# Reading a nanobody interface one mutation at a time

The target is a major tropism determinant N-terminal domain-containing protein from Caudoviricetes, possibly a single domain of it: MAYFAKVENGIVTEVIRAEQDFIDAGYVGDPSLWVQTSYNTRGNVHYAPQPENPPFTPDGGIALRGNFAGVGHTYDKENDVFYQPRPNDLNNVPCESWELSKETWLWTCPIPAPKSEGNWGWDEQKQEWVNVNV

The starting binder is a nanobody (VHH): EVQLVESGGGLVQPGGSLRLSCAASGFTNGGYAEYWVRQAPGKGLEWVSEISPITGTKKYPDSVKGRFTISRDNAKNTLYLQMNSLRPEDTAVYYCAKETLLGGAFIKTYRGQGTLVTVSS

Here is the predicted structure of the unmutated complex.
């Protein structure tokens, strides 16, 4: 069994777990709309799935299509990758200054977060990280 | 209930070496970028090393590149900083930190109490 993303107009509309034969047979509609995605894949790295393996330890597996797909994510056919929508800042404003990394296919803030202890939220208008003690 | 505890600091002569440790407890698995930062007397925080939570890539500023090495023992949930060819200007309190992405443009950062490194004759 593997994960498959249904892609319509470059946007993931559904993610299911199925056998390839089930997809190919057309049981979930046009097989050509379904693109395989890899569950333990983020930032162009595949990670070990088991609890005794430390999280974020690369396992040498195939980082299929860069990131695990979710509903609302983009499938970029030319680069054959999935990536998330541009994030919103702490005021629900799109982070227009952030750029999609071609190395990881993750959105990258131009300014590193503060190393001081705390909860930090990005403010796109001010171009800064703000301590957001909730 | 989470805790980061640095150790391994001390007095060392110029040109010497130290290995700092950061023991983590109470942290759930996953989701953290891991850093070392330092604060010299009367100065602000200076970033000195990072491991990417995504790629495992290690990064260093020019001030320590080639002399400092960050590493991790995942079984012990412990972060290390190997410091070689130490100089008087490396004298500082060294802190380990972890940061996680909470979603969107939000980050939570945790920092330990620090361990003092003094480089002097």
């Amino acid at each position: 069994m593997a994960y498959f993303a249904k892609v319509e107009n470059g946007i993931v509309t559904e993610v299911i777990r199925a056998e390839q034969d089930f997809i190919d047979a057309g049981y979930v509609g046009d097989p050509s709309l379904w693109v395989q995605t890899s569950y333990n894949t983020r930032g162009n790295v595949h990670y070990a799935p088991q609890p005794e393996n430390p999280p974020f330890t690369p396992d040498g597996g195939i980082a299929l299509r860069g990131n695990f797909a979710g509903v609302g994510h983009t499938y970029d056919k030319e680069n054959d990758v999935f990536y998330q929508p541009r994030p919103n800042d702490l005021n629900n404003v799109p982070c227009e200054s952030w750029e999609l990394s071609k190395e990881t296919w993750l959105w990258t803030c131009p300014i590193p977060a503060p190393k001081s202890e705390g909860n930090w939220g990005w403010d796109e208008q001010k171009q800064e990280w703000v301590n957001v003690n909730v | 209930e989470v805790q980061l505890v640095e150790s391994g600091g001390g007095l060392v002569q110029p040109g010497g070496s130290l290995r700092l440790s950061c023991a983590a407890s109470g942290f759930t698995n996953g989701g953290y970028a891991e850093y070392w930062v330092r604060q010299a007397p009367g100065k602000g925080l200076e970033w000195v090393s990072e491991i990417s939570p995504i790629t495992g890539t290690k990064k260093y500023p020019d001030s320590v590149k080639g002399r400092f090495t960050i590493s991790r023992d995942n079984a012990k949930n412990t972060l290390y900083l190997q410091m070689n060819s130490l100089r008087p200007e490396d004298t500082a309190v060294y802190y380990c930190a972890k940061e996680t992405l909470l979603g969107g443009a939000f980050i939570k950062t945790y920092r330990g109490q620090g361990t003092l490194v003094t480089v002097s004759s």

In the starting model, binder residues 105 to 109 of the CDR3 loop run along a target strand, making backbone hydrogen bonds with Gly118, Trp120 and Trp122. The binder's Tyr35 and Val37 rest against target Lys115, while CDR2 meets the target near Arg42 and Tyr47. Numbering is sequential along each chain and follows no antibody scheme.

All structures and outcomes here are computed predictions, with no binding measured.

## CDR3 along the target strand

Binder Ala105 sits against target Trp98 and Trp122, and its backbone pairs with that of Trp122. What happens with A105D?

The modelled interface deteriorates. The candidate cannot be placed reliably on the target, so its contacts are unknown. A carboxylate between two tryptophans would probably shed water without finding a compensating charge.

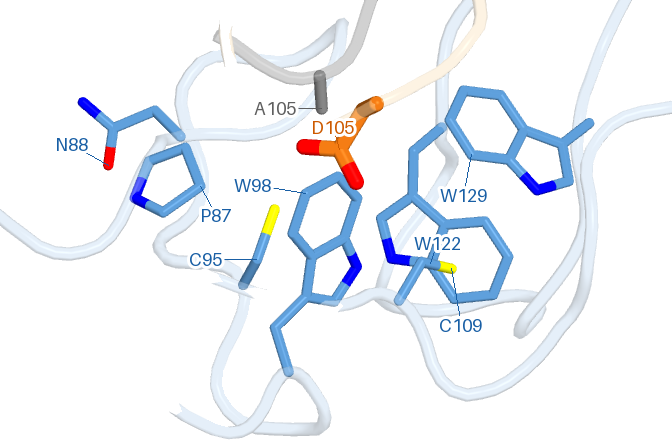
A105D near target Trp98, Trp122 and Asn88, with the old side chain gray, the new one orange and target residues blue. These views use one predicted model apiece and draw its polar contacts as dashes; a bond that most other predictions lack is treated as absent in the text.

How does uncharged glutamine, in A105Q, compare with alanine beside those same tryptophans?

This mutation is also predicted to be harmful, and again the binder's placement is uncertain. Charge cannot explain both results. Since both replacements are larger and more polar than alanine, the site likely suits a small nonpolar group.

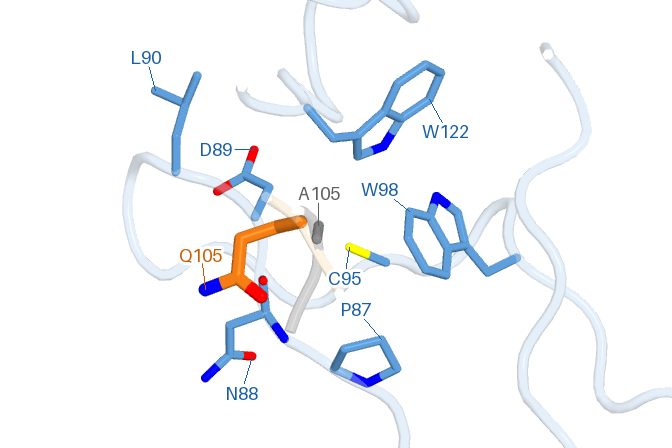
A105Q among target Asn88, Leu90, Trp98 and Trp122.

Next along CDR3, Phe106 lies against target Leu90 and Gly121. What does F106I, an exchange of one hydrophobic residue for another, do?

It is predicted to be deleterious, leaving the starting sequence as the best design so far. No dependable arrangement emerges. Glycine leaves the target backbone exposed, and a flat ring may cover that surface better than a short, branched side chain.

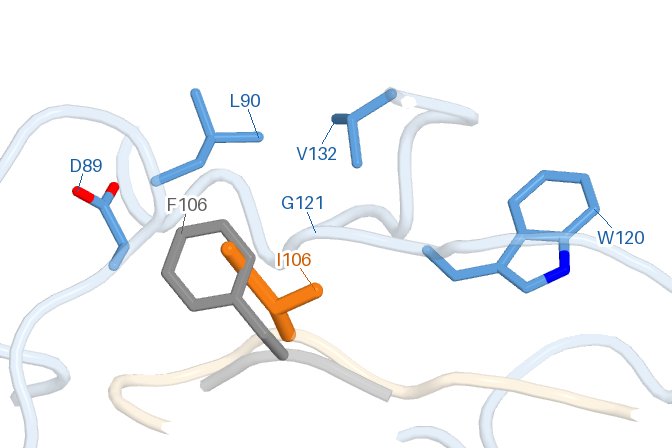
F106I beside target Leu90, Gly121 and Val132.

## The base of CDR3

Binder Glu99 only grazes the target loop formed by Ala113, Pro114 and Lys115. What follows when E99Q turns its acid into an amide?

The modelled interface improves greatly, and this candidate becomes the best design so far. Gln99 hydrogen-bonds to the backbone of target Pro114. An amide can donate a hydrogen bond to a carbonyl, whereas a charged carboxylate cannot, which is the likely advantage.

Elsewhere, binder Ala105 gains a backbone hydrogen bond with target Asn88, and binder Asn77 meets target Pro55. In CDR2, Pro53 loses its backbone bond to target Tyr47, and Ile54 leaves target Gly43.

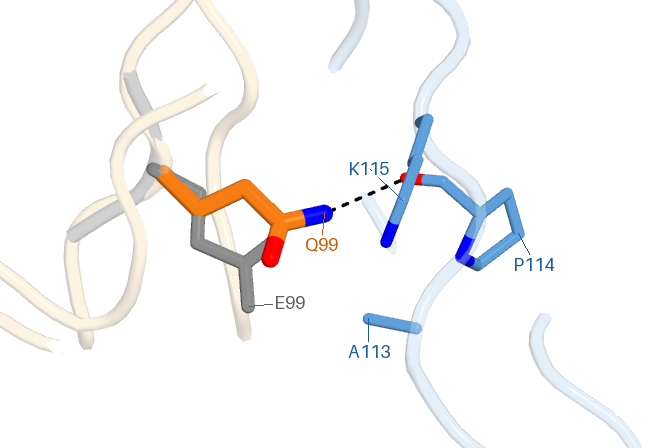
E99Q facing target Ala113, Pro114 and Lys115.

With Gln99 now bonded to the backbone of target Pro114, what is the effect of Q99D?

The mutation is predicted to be very harmful, so Gln99 stays. The model settles on no trustworthy placement. Aspartate lacks the donor group, as glutamate does, and is shorter too, so all three residues fit the idea that this loop prefers a neutral donor.

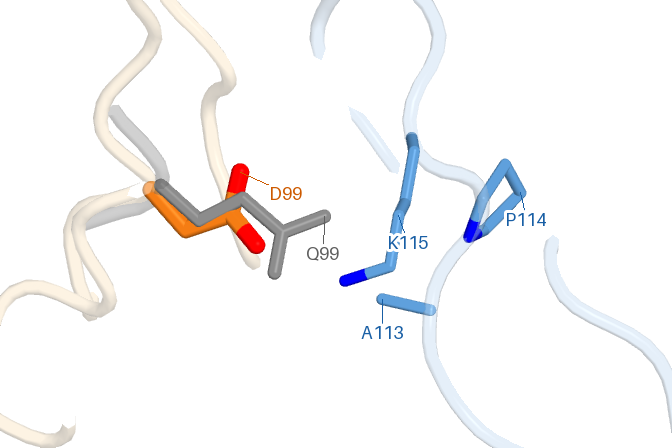
Q99D beside target Ala113, Pro114 and Lys115.

## CDR1 and the far end of CDR3

Gly30, in the binder's CDR1, makes only glancing contact with target Phe56. How does G30P fare?

It is predicted to be strongly beneficial and is carried forward with E99Q. Pro30 nestles against target Arg42 and Phe56. Binder Ile54 regains target Gly43, while binder Asn77 loses target Pro55. The ring probably helps by supplying a nonpolar surface where glycine has none.

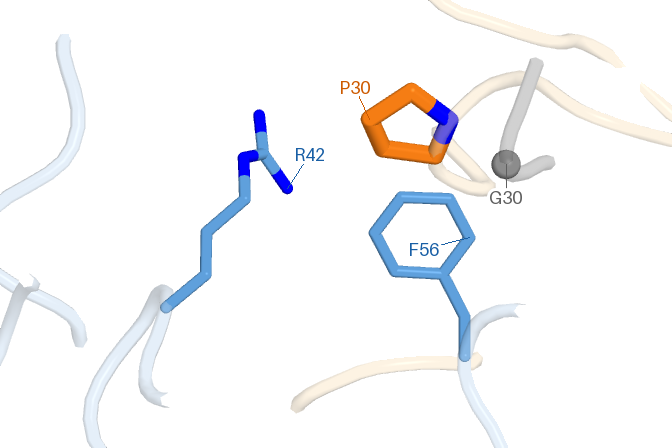
G30P next to target Arg42 and Phe56.

Binder Thr109 hydrogen-bonds to the backbone of target Pro114, lies along Lys115, Ser116 and Glu117, and pairs its backbone with Gly118. What should T109F do?

The modelled interface deteriorates sharply, and threonine is kept. Phe109 preserves the packing and backbone pairing but loses the bond to Pro114. The missing hydroxyl is a plausible cause, though the ring's bulk may also suit this polar loop poorly.

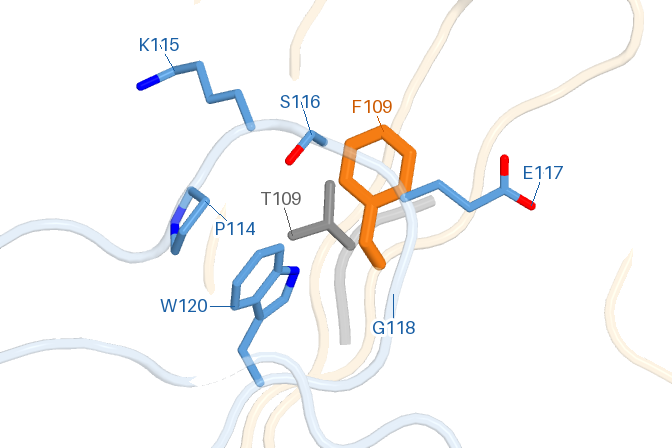
T109F along target Pro114 to Gly118, with Trp120 nearby.

Back in CDR1, Pro30 contacts target Arg42 and Phe56. What comes of trading its ring for an aromatic one with P30Y?

The exchange is predicted to be neutral, and the best design so far keeps proline. Tyr30 touches the same two residues and also reaches target Tyr47, with no clear benefit. That such different rings fare alike suggests that covering this patch matters more than proline's rigidity.

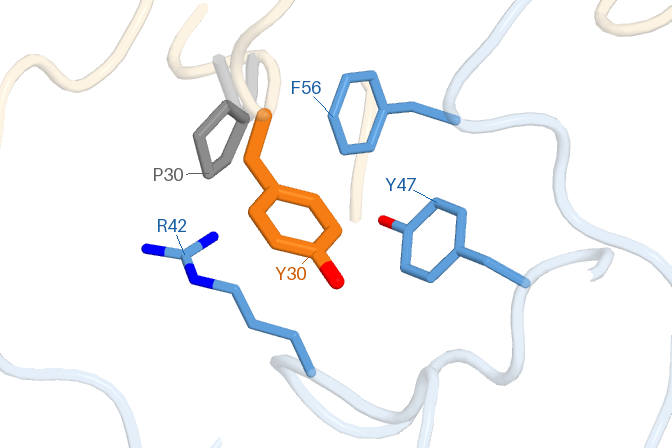
P30Y with target Arg42, Tyr47 and Phe56.

## The CDR2 loop

Binder Thr55 just brushes target Glu103 and Thr104. How does the interface respond to T55N?

This mutation is predicted to be deleterious and is dropped. Asn55 keeps only a faint contact with Glu103, and neighboring binder Ile54 loses target Gly43. Such light contacts explain little, but threonine's branch at the beta carbon may help shape the loop.

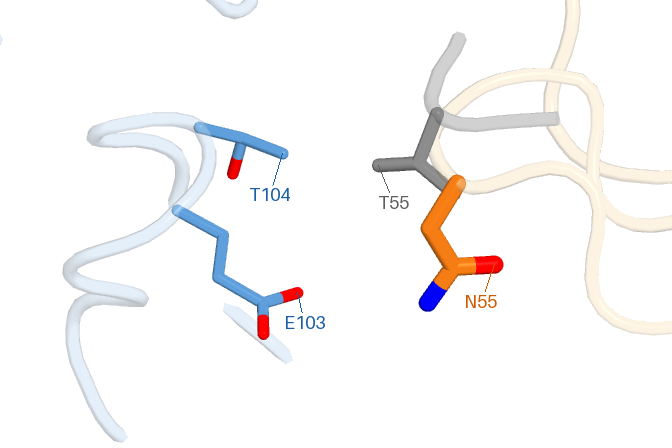
T55N near target Glu103 and Thr104.

Binder Pro53 has no consistent contact with the target in the best design so far. What does P53L bring?

The modelled interface improves, and P53L joins G30P and E99Q. Leu53 has no regular target partner either. However, binder Tyr32 now rests against target Thr108 and hydrogen-bonds both to it and to the backbone of Cys109, while binder Ile54 leaves target Gly43. The benefit appears indirect: replacing proline may let CDR2 and the adjacent CDR1 settle differently.

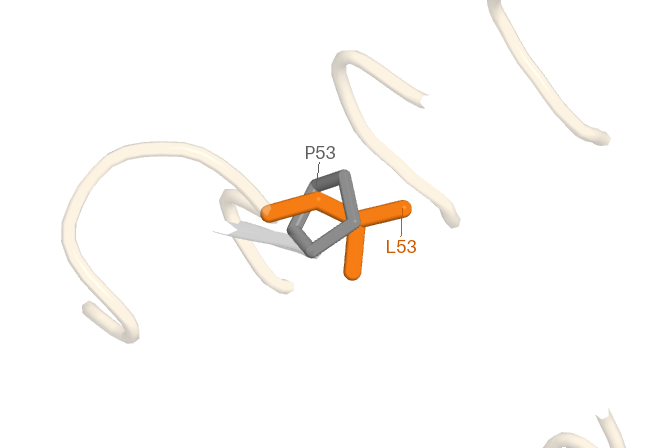
P53L, with no target residue close enough to be drawn.

In this new background, Thr55 lightly touches target Ser101, Glu103 and Thr108. What happens when T55Q lengthens the side chain?

The candidate's modelled interface deteriorates severely, so Thr55 remains. Gln55 lies against target Thr108, but binder Tyr32 loses its packing and hydrogen bond there, and binder Ile54 loses its backbone bond to target Ser101. Glutamine may compete with Tyr32, besides removing whatever support threonine gives the loop. A new contact can cost more than it adds.

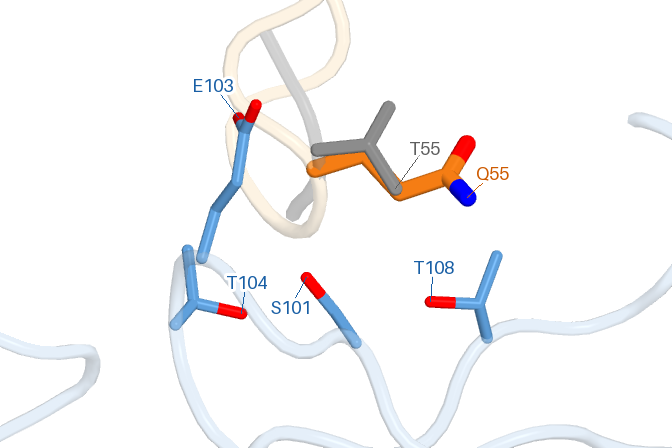
T55Q among target Ser101, Glu103, Thr104 and Thr108.

Binder Ile54 now sits against target Leu106 and Thr108, with its backbone hydrogen-bonded to Ser101 and Thr104. What is the result of I54Y?

The mutation is predicted to be harmful and is not kept. Tyr54 still touches Leu106, but it hydrogen-bonds to target Arg42 and meets Gly43 in place of isoleucine's other partners. Binder Tyr32 also loses target Thr108 and Cys109. The longer side chain seems to draw the loop into a different arrangement at the expense of both sets of contacts.

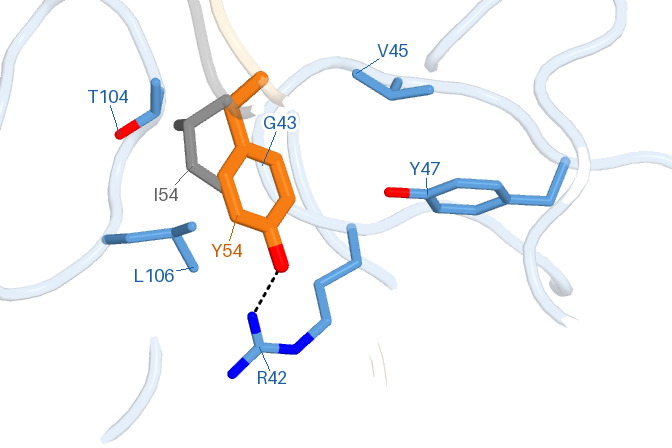
I54Y with target Arg42, Gly43, Thr104 and Leu106.

## CDR1 and its CDR2 neighbor

Binder Gly31, between Pro30 and Tyr32, scarcely reaches target Arg42. What does adding a side chain with G31T do?

It is predicted to be highly deleterious, and glycine stays. Thr31 finds no lasting partner, and binder Tyr32 loses its hold on target Thr108 and Cys109. Glycine may permit a backbone shape that positions the tyrosine.

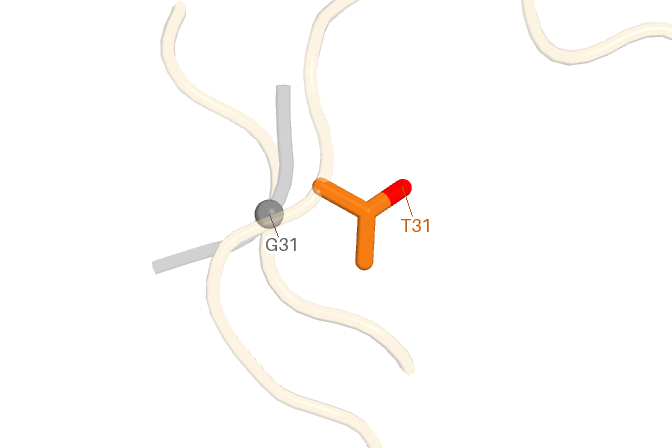
G31T, with no target residue near enough to appear.

How does proline, in G31P, compare with that same glycine and its faint contact with target Arg42?

Here too the modelled interface deteriorates greatly, and Gly31 is retained. Pro31 skims target Phe56 and binder Ile54 gains contact with target Thr104, but Tyr32 loses the same interactions as before. Both replacements suggest a need for glycine's flexibility or small size, even though proline suits the position next door.

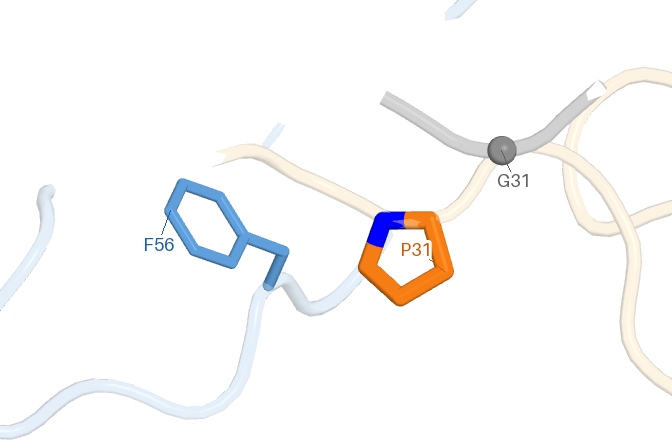
G31P beside target Phe56.

Binder Thr55 still sits at the fringe of target Ser101, Glu103 and Thr108. What if T55S keeps its hydroxyl and removes its methyl group?

This is predicted to be harmful, so the best design so far is unchanged. Ser55 lightly touches target Ser101, Glu103 and Thr104, and the contacts offer no clear explanation. Serine, asparagine and glutamine all lack threonine's beta branch, which is consistent with a role in loop shape.

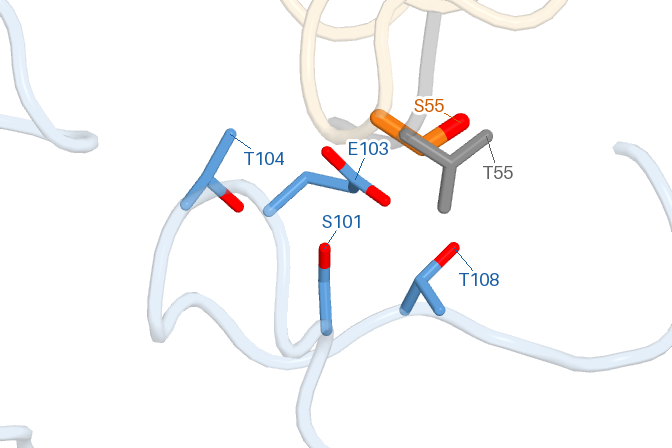
T55S near target Ser101, Glu103, Thr104 and Thr108.

Binder Tyr32 leans on target Thr108 and hydrogen-bonds to it and to the Cys109 backbone. What is the effect of removing its hydroxyl with Y32F?

The modelled interface deteriorates, and tyrosine is kept. Phe32 has no persistent target contact. Binder Ile54 loses its backbone bonds to target Ser101 and Thr104 and shifts its packing from Thr108 to Thr104, while binder Ile107 gains packing against target Trp120. The hydroxyl probably anchors the ring and helps keep CDR2 in place.

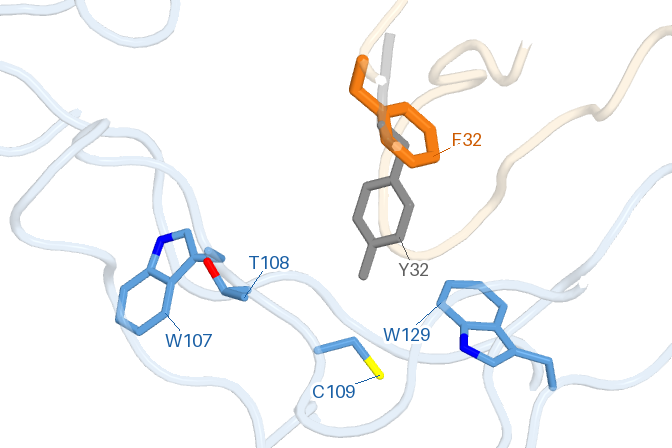
Y32F with target Trp107, Thr108, Cys109 and Trp129.

## The whole interface

The best design overall carries G30P, P53L and E99Q. Its interface is confidently modelled and is predicted to be far better than the starting one.

Its sequence is: EVQLVESGGGLVQPGGSLRLSCAASGFTNPGYAEYWVRQAPGKGLEWVSEISLITGTKKYPDSVKGRFTISRDNAKNTLYLQMNSLRPEDTAVYYCAKQTLLGGAFIKTYRGQGTLVTVSS

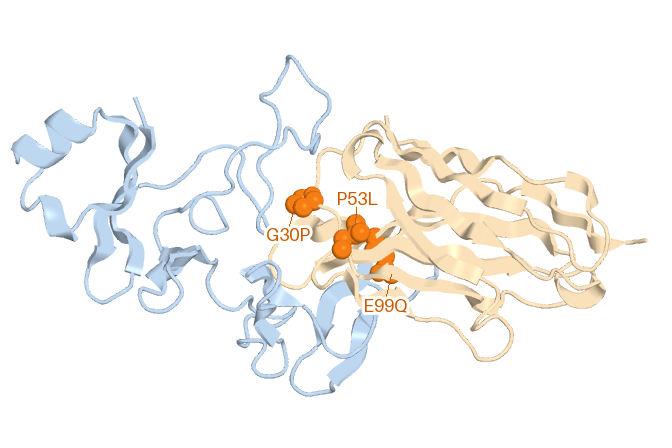
The final complex, with the target pale blue, the binder pale orange and the side chains of G30P, P53L and E99Q as orange spheres.

The predictions favor a binder whose CDR3 backbone pairs with the target strand from Gly118 to Trp122. Along it, they favor small, nonpolar Ala105 by target Trp98 and aromatic Phe106 over target Leu90 and Gly121. The target loop around Pro114 suits neutral hydrogen-bond donors, supplied by binder Gln99 and Thr109. Binder Ile107 meets target Ala113 and Trp129, and binder Tyr35, Trp47 and Glu50 surround target Lys115, with Glu50 forming a salt bridge, although no candidate tests these positions.

In CDR1, the predictions favor proline or tyrosine at position 30 against target Arg42 and Phe56, glycine at 31, and tyrosine at 32 for its bonds to target Thr108 and Cys109. In CDR2, they favor leucine over proline at 53, isoleucine at 54 and threonine at 55.

They argue against acids at binder position 99, larger polar groups at 105, isoleucine at 106, aromatic bulk at 54 or 109, and loss of the hydroxyl at 32. They also discourage treating Gly31 and Thr55 as free to vary: both hardly touch the target, yet every replacement tried is predicted to be harmful.